Reshaping a minibinder against a STAS/SEC14 domain protein

The surface this binder covers, on a STAS/SEC14 domain-containing protein from Alteromonadales, is part loop and part helix. The loops, including the very start of the chain, offer exposed backbone, small side chains and acidic groups, while the helices mix greasy side chains with polar amides.

The target sequence: MNAHGDFSLLWDGDLLIVKTFGPFNEIGLKITISKIRESILRKDLKSWRKMEVWDEETLGSPDVVSTGEAVAKWYKDNGCYASAIIVCNSLQEQLVDNIISNNTKSFRNQEAAMNWLNLQNT

The starting binder, 63 residues long: NDEDLGEDEEEQREFKLRLSKELMLRNLKMVEKKIDAGAKPDDILVYANAAIGYLELYIKTAQ

Structure prediction before any mutation:
């Protein structure tokens, strides 16, 4: 089984922007997480925030979702004080709103996400 | 109180059942779409394996 799932990273000051292109399998998600963690550790910020932009197919198995939950805890433990996730559909929205932690919020558009992020403080 | 805690747990269980079913069905729809598009077997299997995972989660949650 090949790795599935793609992403891009960009730092804008203290804001990590992650764009994801689904679907993800477990292999693809582990590779993605490893590269994101490496970028965060290399950036070496004590405090930072994140924006994720999900495409329509950004989903995965229950194990993919569980791994995503574990990595969200890692982000919080490693300086992430606010995370905005821009979703395309109600299933993605429900996953974010009901499964992911309280420093994370879903949005349907980038403007709303940035407005919320600008109100957050460490 | 214990009754309020039981209601929260049952609401969470019912939510997980509905979400697992919806995710299973969405992934099956994507299997159909990818088959119709002539996608490679490996690309189809990503969605099929996810659908199976959500069916298993649904069954486990329902008992």
């Amino acid at each position: 089984m090949n790795a599935h799932g793609d992403f891009s990273l960009l730092w804008d000051g203290d804001l990590l922007i992650v764009k994801t292109f689904g679907p993800f399998n477990e292999i693809g998600l582990k590779i993605t997480i490893s590269k994101i963690r490496e970028s965060i550790l290399r950036k070496d910020l004590k405090s930072w925030r994140k924006m994720e932009v999900w495409d329509e197919e950004t989903l995965g198995s229950p194990d993919v979702v569980s791994t995503g939950e574990a990595v969200a805890k890692w982000y919080k433990d490693n300086g992430c004080y606010a995370s905005a996730i821009i979703v395309c559909n109600s299933l993605q929205e429900q996953l974010v709103d009901n499964i992911i932690s309280n420093n994370t919020k879903s949005f349907r558009n980038q403007e709303a996400a940035m407005n919320w992020l600008n109100l957050q403080n460490t | 109180n214990d009754e309020d805690l039981g209601e929260d747990e049952e609401e969470q269980r019912e939510f997980k059942l509905r979400l697992s079913k919806e995710l299973m069905l969405r992934n099956l729809k994507m299997v159909e779409k990818k088959i119709d598009a002539g996608a490679k077997p490996d690309d189809i299997l990503v969605y099929a394996n996810a659908a199976i995972g959500y069916l298993e989660l649904y069954i486990k949650t329902a008992q």

On the binder's first helix, Phe15 and Leu19 meet the target's Gln94, Leu23 rests against the target's Leu59 and Leu91, and Arg26 forms a salt bridge with the target's Glu56. Along the second helix, Asp42, Val46, Tyr47, Ala50 and Tyr54 span the target's surface from His4 past Pro23 to Pro62.

Each step makes one or two swaps in the working design, the best one so far. All structures and binding changes here are computed, with nothing measured at the bench.

1. What happens when the binder's aspartate 42 goes to isoleucine? The swap is predicted to weaken binding. Isoleucine lies against the target's Met1, Asn2 and His4 but cannot keep the aspartate's hydrogen bond to His4. The binder's Asp43 picks up that bond, apparently without making up the loss.

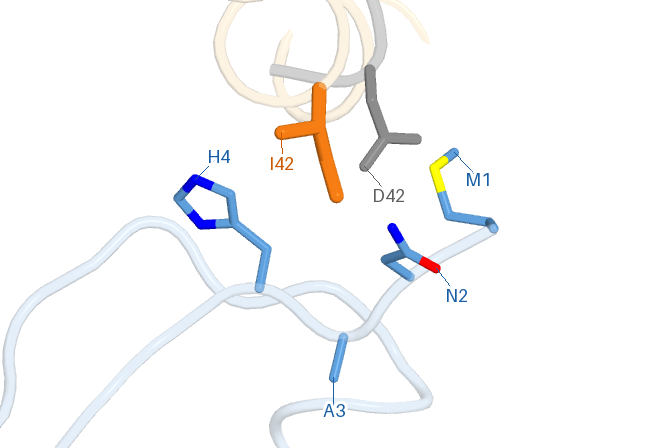
Aspartate 42 to isoleucine beside the target's Met1, Asn2 and His4, with the old side chain gray, the new one orange and target residues blue. Throughout, dashed lines are the polar contacts of just the one model drawn; some don't hold up in repeat predictions, and the text doesn't count them.

2. How about leucine 23 to aspartate with tyrosine 54 to serine? Predicted binding weakens sharply, and the binder can no longer be placed reliably. Leu23 sits against target leucines, while Tyr54 covers the target's Gly60 to Pro62. A charge among greasy side chains and the loss of a ring could each be costly.

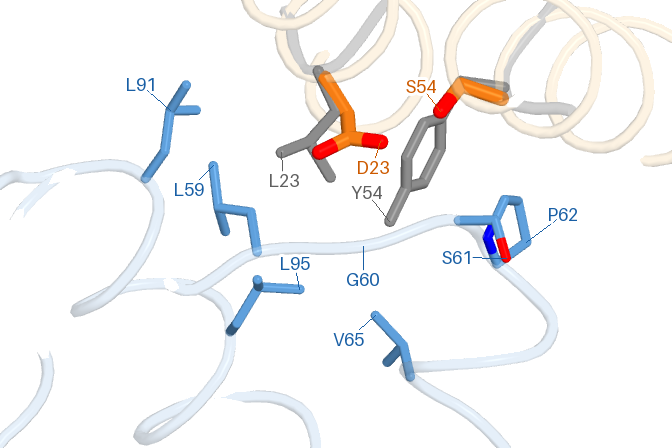
Leucine 23 to aspartate and tyrosine 54 to serine, laid onto the earlier pose near the target's Leu59, Pro62 and Leu91.

3. What comes of glutamate 22 to isoleucine with tyrosine 54 to glutamine? The pair is predicted to weaken binding greatly, leaving the binder's position uncertain. Glu22 only grazes the target's Leu91, so suspicion falls on the loss of Tyr54, with its ring and its hydrogen bond to the target's Gly60 backbone, though neither swap is tested alone.

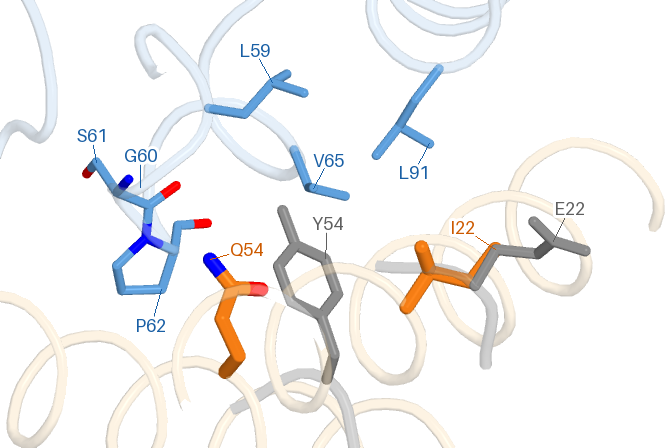
Glutamate 22 to isoleucine and tyrosine 54 to glutamine, with the target's Gly60, Pro62 and Leu91.

4. On the first helix, what do phenylalanine 15 to valine and leucine 19 to tyrosine do? They weaken predicted binding by a wide margin. Val15 fails to reach the target's Gln94 and Asn98, where the phenyl ring lay, and Tyr19 meets the target's Leu95 instead of Gln94. The binder's Leu57 also leaves the target's Pro62, suggesting a wider shift.

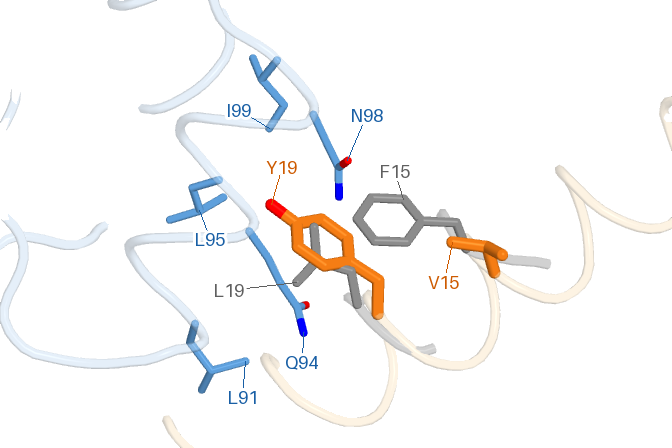
Phenylalanine 15 to valine and leucine 19 to tyrosine near the target's Gln94, Leu95 and Asn98.

5. How does phenylalanine 15 to tryptophan fare alongside leucine 23 to arginine? Binding is expected to be much weaker, and no dependable arrangement of the complex emerges. Arginine brings a charge to the spot facing the target's Leu59 and Leu91, a plausible cause, although the larger ring at binder position 15 may contribute.

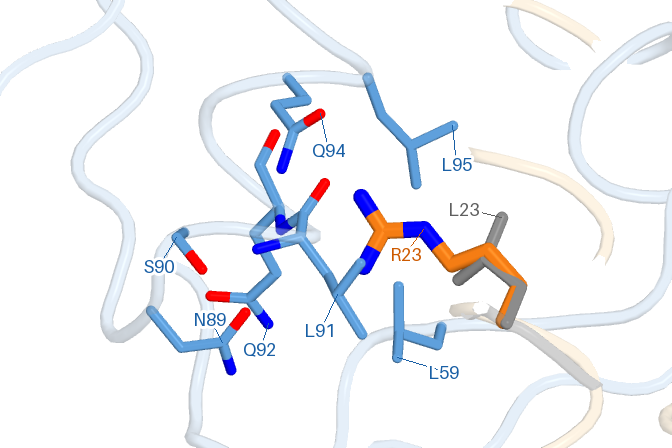
Leucine 23 to arginine, laid onto the earlier pose near the target's Leu59, Leu91 and Leu95.

6. What about leucine 19 to lysine alone? This is predicted to weaken binding markedly. Lysine still lies against the target's Gln94, while the binder's distant Asp42 loses its hydrogen bond to the target's His4. The local contacts explain little, but a charge may sit poorly near the target's leucines.

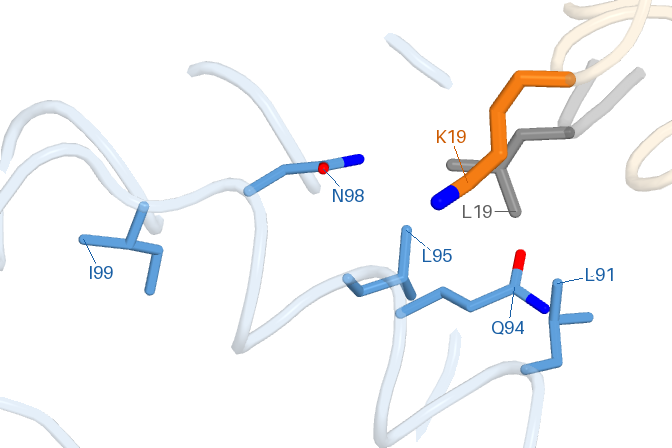
Leucine 19 to lysine beside the target's Leu91, Gln94 and Leu95.

7. On the second helix, what follows from tyrosine 47 to leucine? Modelled binding weakens. Leucine keeps the contact with the target's Pro23 but has no hydroxyl to bond with the target's Glu57. Either that bond or the shape of the ring could be what is missed.

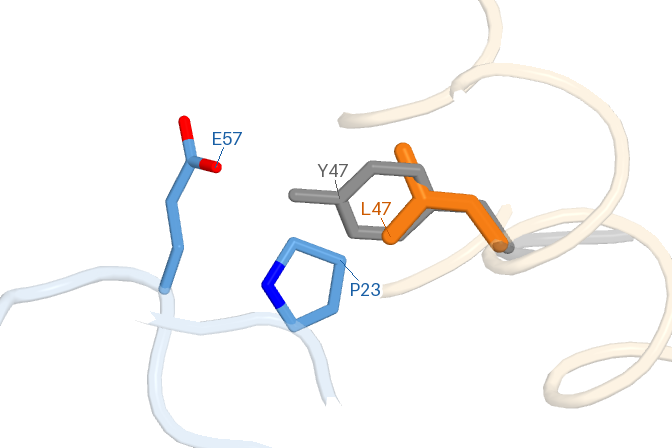
Tyrosine 47 to leucine with the target's Pro23 and Glu57.

8. What does tyrosine 54 to arginine do? It is predicted to weaken binding severely, with no trustworthy placement of the binder. This swap stands alone, so position 54 itself matters. A flexible, charged chain seems a poor substitute for a ring lying across the target's Gly60, Ser61 and Pro62.

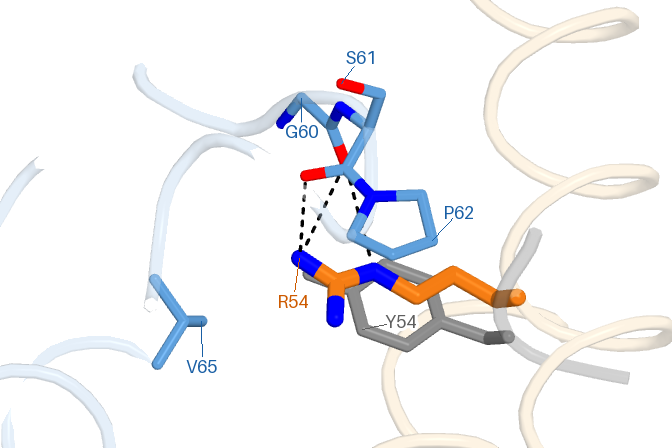
Tyrosine 54 to arginine near the target's Gly60, Ser61 and Pro62.

9. And glutamate 22 to tyrosine, on the first helix? The prediction is for much weaker binding. The ring settles on the target's Leu91, which glutamate hardly reaches, but the binder's Leu19 leaves the target's Gln94, and Asp42 stops bonding to the target's His4. The new contact may come at the expense of the overall fit.

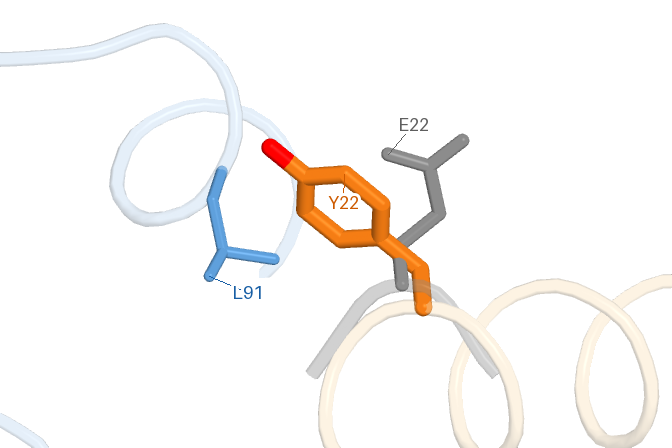
Glutamate 22 to tyrosine beside the target's Leu91.

10. What is the effect of leucine 23 to arginine with arginine 26 to leucine? Computed binding falls steeply. Leu26 takes over the target's Leu59 and Leu91, and Arg23 meets the target's Leu95, while the binder's Phe15 and Leu19 lose contacts. Moving the leucine a turn along the helix does not appear to preserve its role.

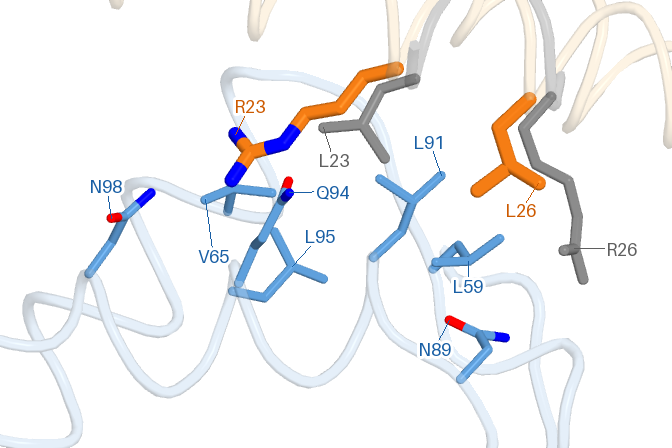
Leucine 23 to arginine and arginine 26 to leucine near the target's Leu59, Leu91 and Leu95.

11. How does the binder respond to lysine 29 to aspartate? Predicted binding is essentially unchanged. Neither side chain at this first-helix position keeps in touch with the target, which probably explains why reversing the charge matters so little. The swap is not kept.

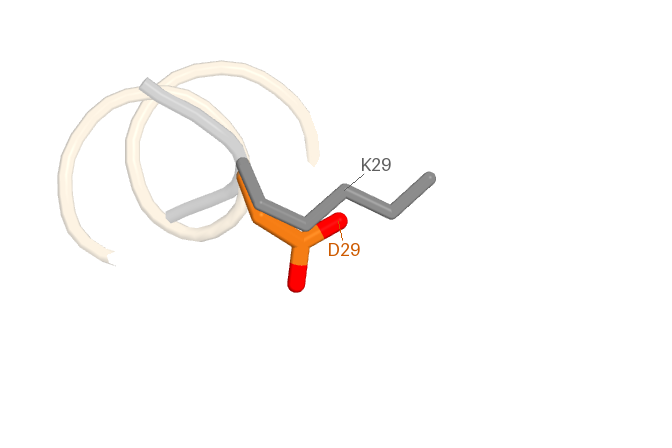
Lysine 29 to aspartate, with no target residue near enough to draw.

12. What about arginine 26 to leucine with alanine 50 to serine? Binding is predicted to hold level, and the working design stays as it is. Leu26 gives up the salt bridge to the target's Glu56 but covers its Leu59 and Leu91, while Ser50 adds a hydrogen bond to the target's Ser61 backbone. The salt bridge looks replaceable, which points to Arg23 as the likelier problem in step 10.

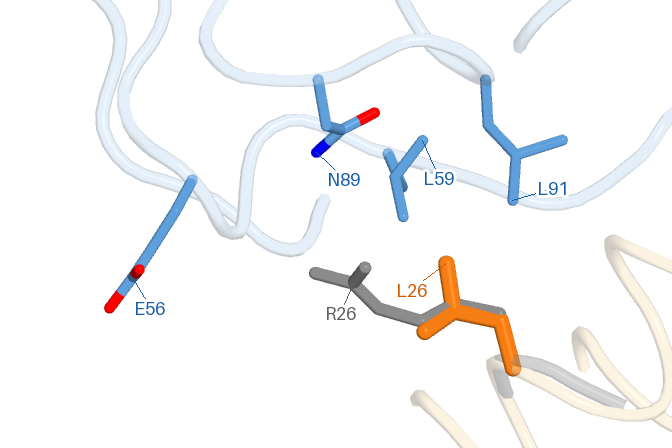
Arginine 26 to leucine with the target's Glu56, Leu59 and Leu91.

13. What comes of leucine 19 to isoleucine with tyrosine 54 to tryptophan? The pair is predicted to strengthen binding, and both swaps enter the working design. Trp54 keeps the hydrogen bond to the target's Gly60 backbone and extends to its Val65. Ile19 touches the target's Leu95 as well as Gln94, and the binder's Gln12 and Arg18 gain hydrogen bonds to the target's Asn98 and Gln94. Broader nonpolar coverage is a plausible reason, though the credit cannot be divided.

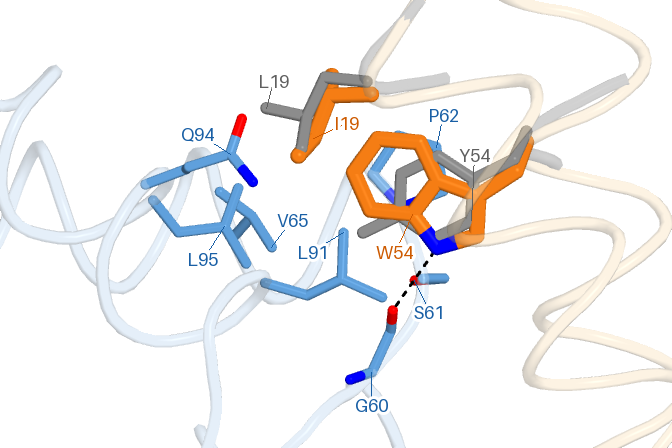
Leucine 19 to isoleucine and tyrosine 54 to tryptophan near the target's Gly60, Val65, Gln94 and Leu95.

14. From there, what do alanine 50 to serine and tryptophan 54 to methionine do? They weaken predicted binding substantially. Met54 still touches the target's Ser61 and Pro62 but loses Val65 and the Gly60 hydrogen bond, and Ser50 merely brushes the target's Phe24. Since serine is tolerated in step 12, the missing tryptophan is the likelier cause.

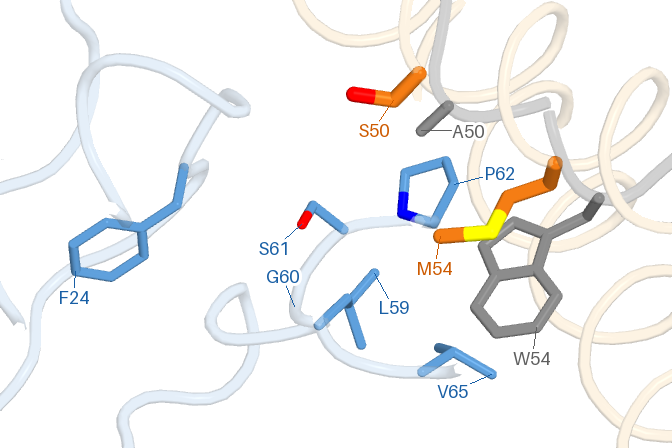
Alanine 50 to serine and tryptophan 54 to methionine with the target's Phe24, Ser61 and Pro62.

15. How does aspartate 42 to serine fare with tryptophan 54 to tyrosine? Binding is expected to weaken. Ser42 loses the aspartate's hydrogen bonds to the target's Asn2 and His4. Tyr54 bonds to the backbone of the target's Gly60 and Ser61 but falls short of Val65. Either loss could account for the result.

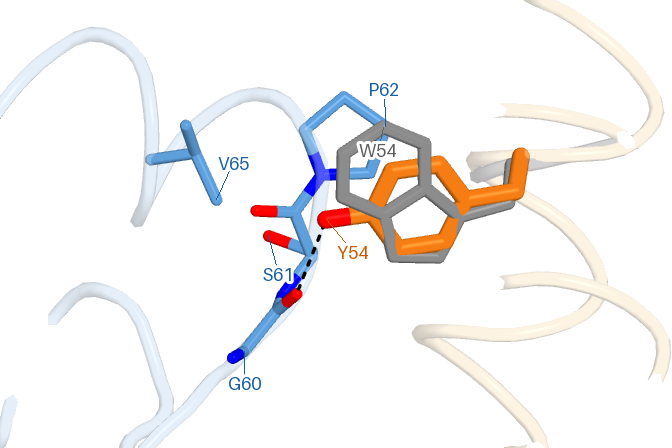
Tryptophan 54 to tyrosine beside the target's Gly60, Ser61, Pro62 and Val65.

16. What happens with arginine 26 to leucine and alanine 50 to arginine? Predicted binding becomes far weaker. Arg50 bonds to the target's Gly60 backbone but gives up alanine's fit against Ser61. Leu26 scarcely reaches the target's leucines, and the binder's Leu23 leaves the target's Leu91. A bulky residue at position 50 may be propping the surfaces apart.

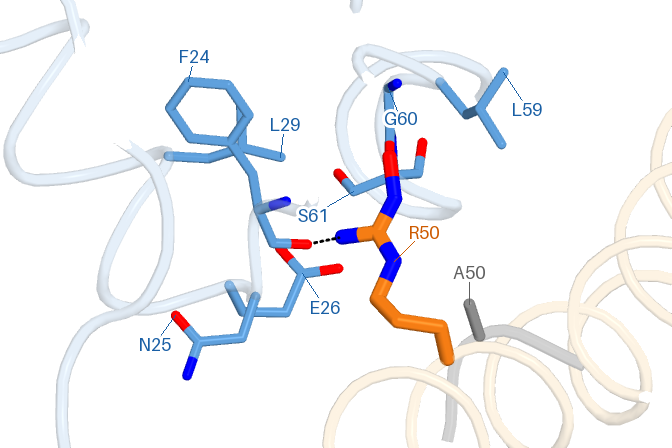
Alanine 50 to arginine near the target's Phe24, Gly60 and Ser61.

17. What about arginine 26 to tyrosine alone? This swap is predicted to strengthen binding and joins the working design. Where arginine rests on the target's Leu91, tyrosine covers its Leu59 too, and the binder's Glu22 gains a hydrogen bond to the target's Gln94. Leucine reaches the same pair in step 12 with no net gain, so the broad ring may offer more than greasiness alone.

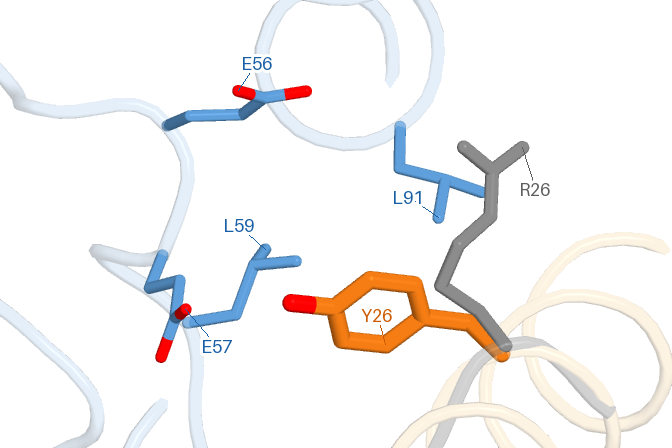
Arginine 26 to tyrosine with the target's Glu56, Leu59 and Leu91.

18. What follows from aspartate 43 to leucine with tyrosine 47 to phenylalanine? Modelled binding stays about the same, and neither swap is kept. Leu43 gains contact with the target's His4 and Pro23, while Phe47 stays on Pro23 without the hydrogen bond to the target's Glu57. Read beside step 7, this suggests the ring matters more than the hydroxyl, unless Leu43 is compensating.

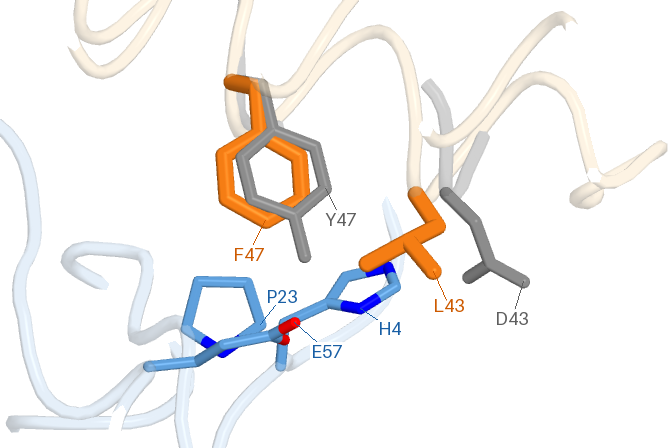
Aspartate 43 to leucine and tyrosine 47 to phenylalanine near the target's His4, Pro23 and Glu57.

19. How do methionine 30 to serine and aspartate 42 to threonine fare? Together they are predicted to weaken binding. Met30 only skims the target's Glu57, and serine makes no lasting contact. Thr42 loses the hydrogen bonds to the target's Asn2 and His4, probably the greater cost given step 1.

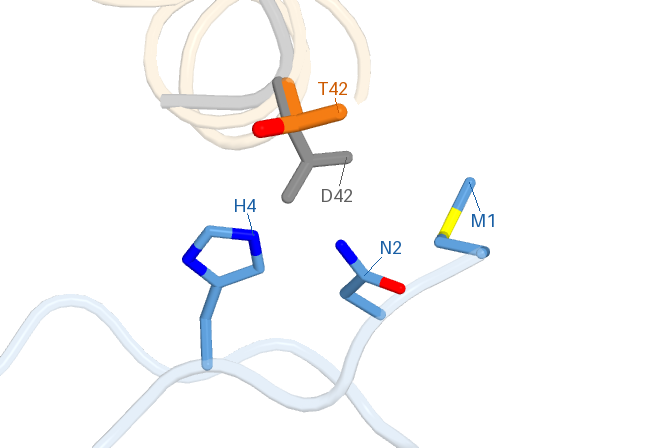
Aspartate 42 to threonine beside the target's Met1, Asn2 and His4.

The best design overall comes from step 17 and carries leucine 19 to isoleucine, arginine 26 to tyrosine and tyrosine 54 to tryptophan. It is predicted to bind far more strongly than the start, and its interface is modelled with confidence.

Its sequence: NDEDLGEDEEEQREFKLRISKELMLYNLKMVEKKIDAGAKPDDILVYANAAIGWLELYIKTAQ

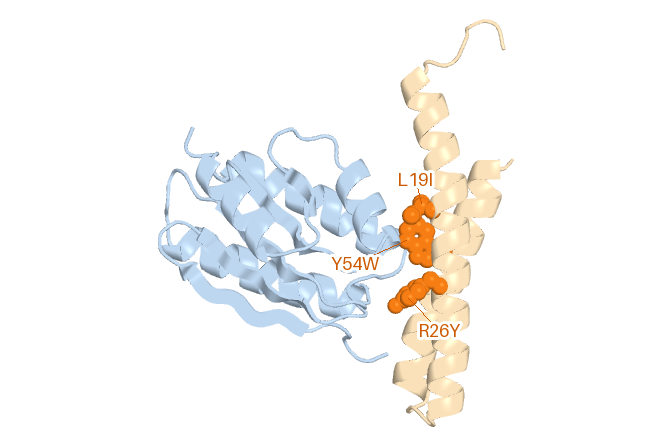
The final complex, with the target pale blue, the binder pale orange and side chains that differ from the start as orange spheres.

So what does this target want from a binder? On the first helix, the predictions favor uncharged, largely nonpolar side chains over the target's Leu59, Leu91 and Leu95, supplied here by Ile19, Leu23 and Tyr26. Beside them, the binder's Phe15 lies against the target's Gln94 and Asn98, with hydrogen bonds from the binder's Gln12, Arg18 and Glu22 nearby.

On the second helix, they favor an aromatic hydrogen-bond donor at position 54, with tryptophan in the best design reaching from the target's Gly60 backbone to its Val65. They also favor a small residue at binder position 50, a ring at 47 against the target's Pro23, and aspartate at 42 to bond with the target's Asn2 and His4.

The predictions argue against lysine at binder position 19, tyrosine at 22 and losing the ring at 54. On the less direct evidence of paired swaps, they also discourage a charge at 23, a smaller side chain at 15 and bulk at 50.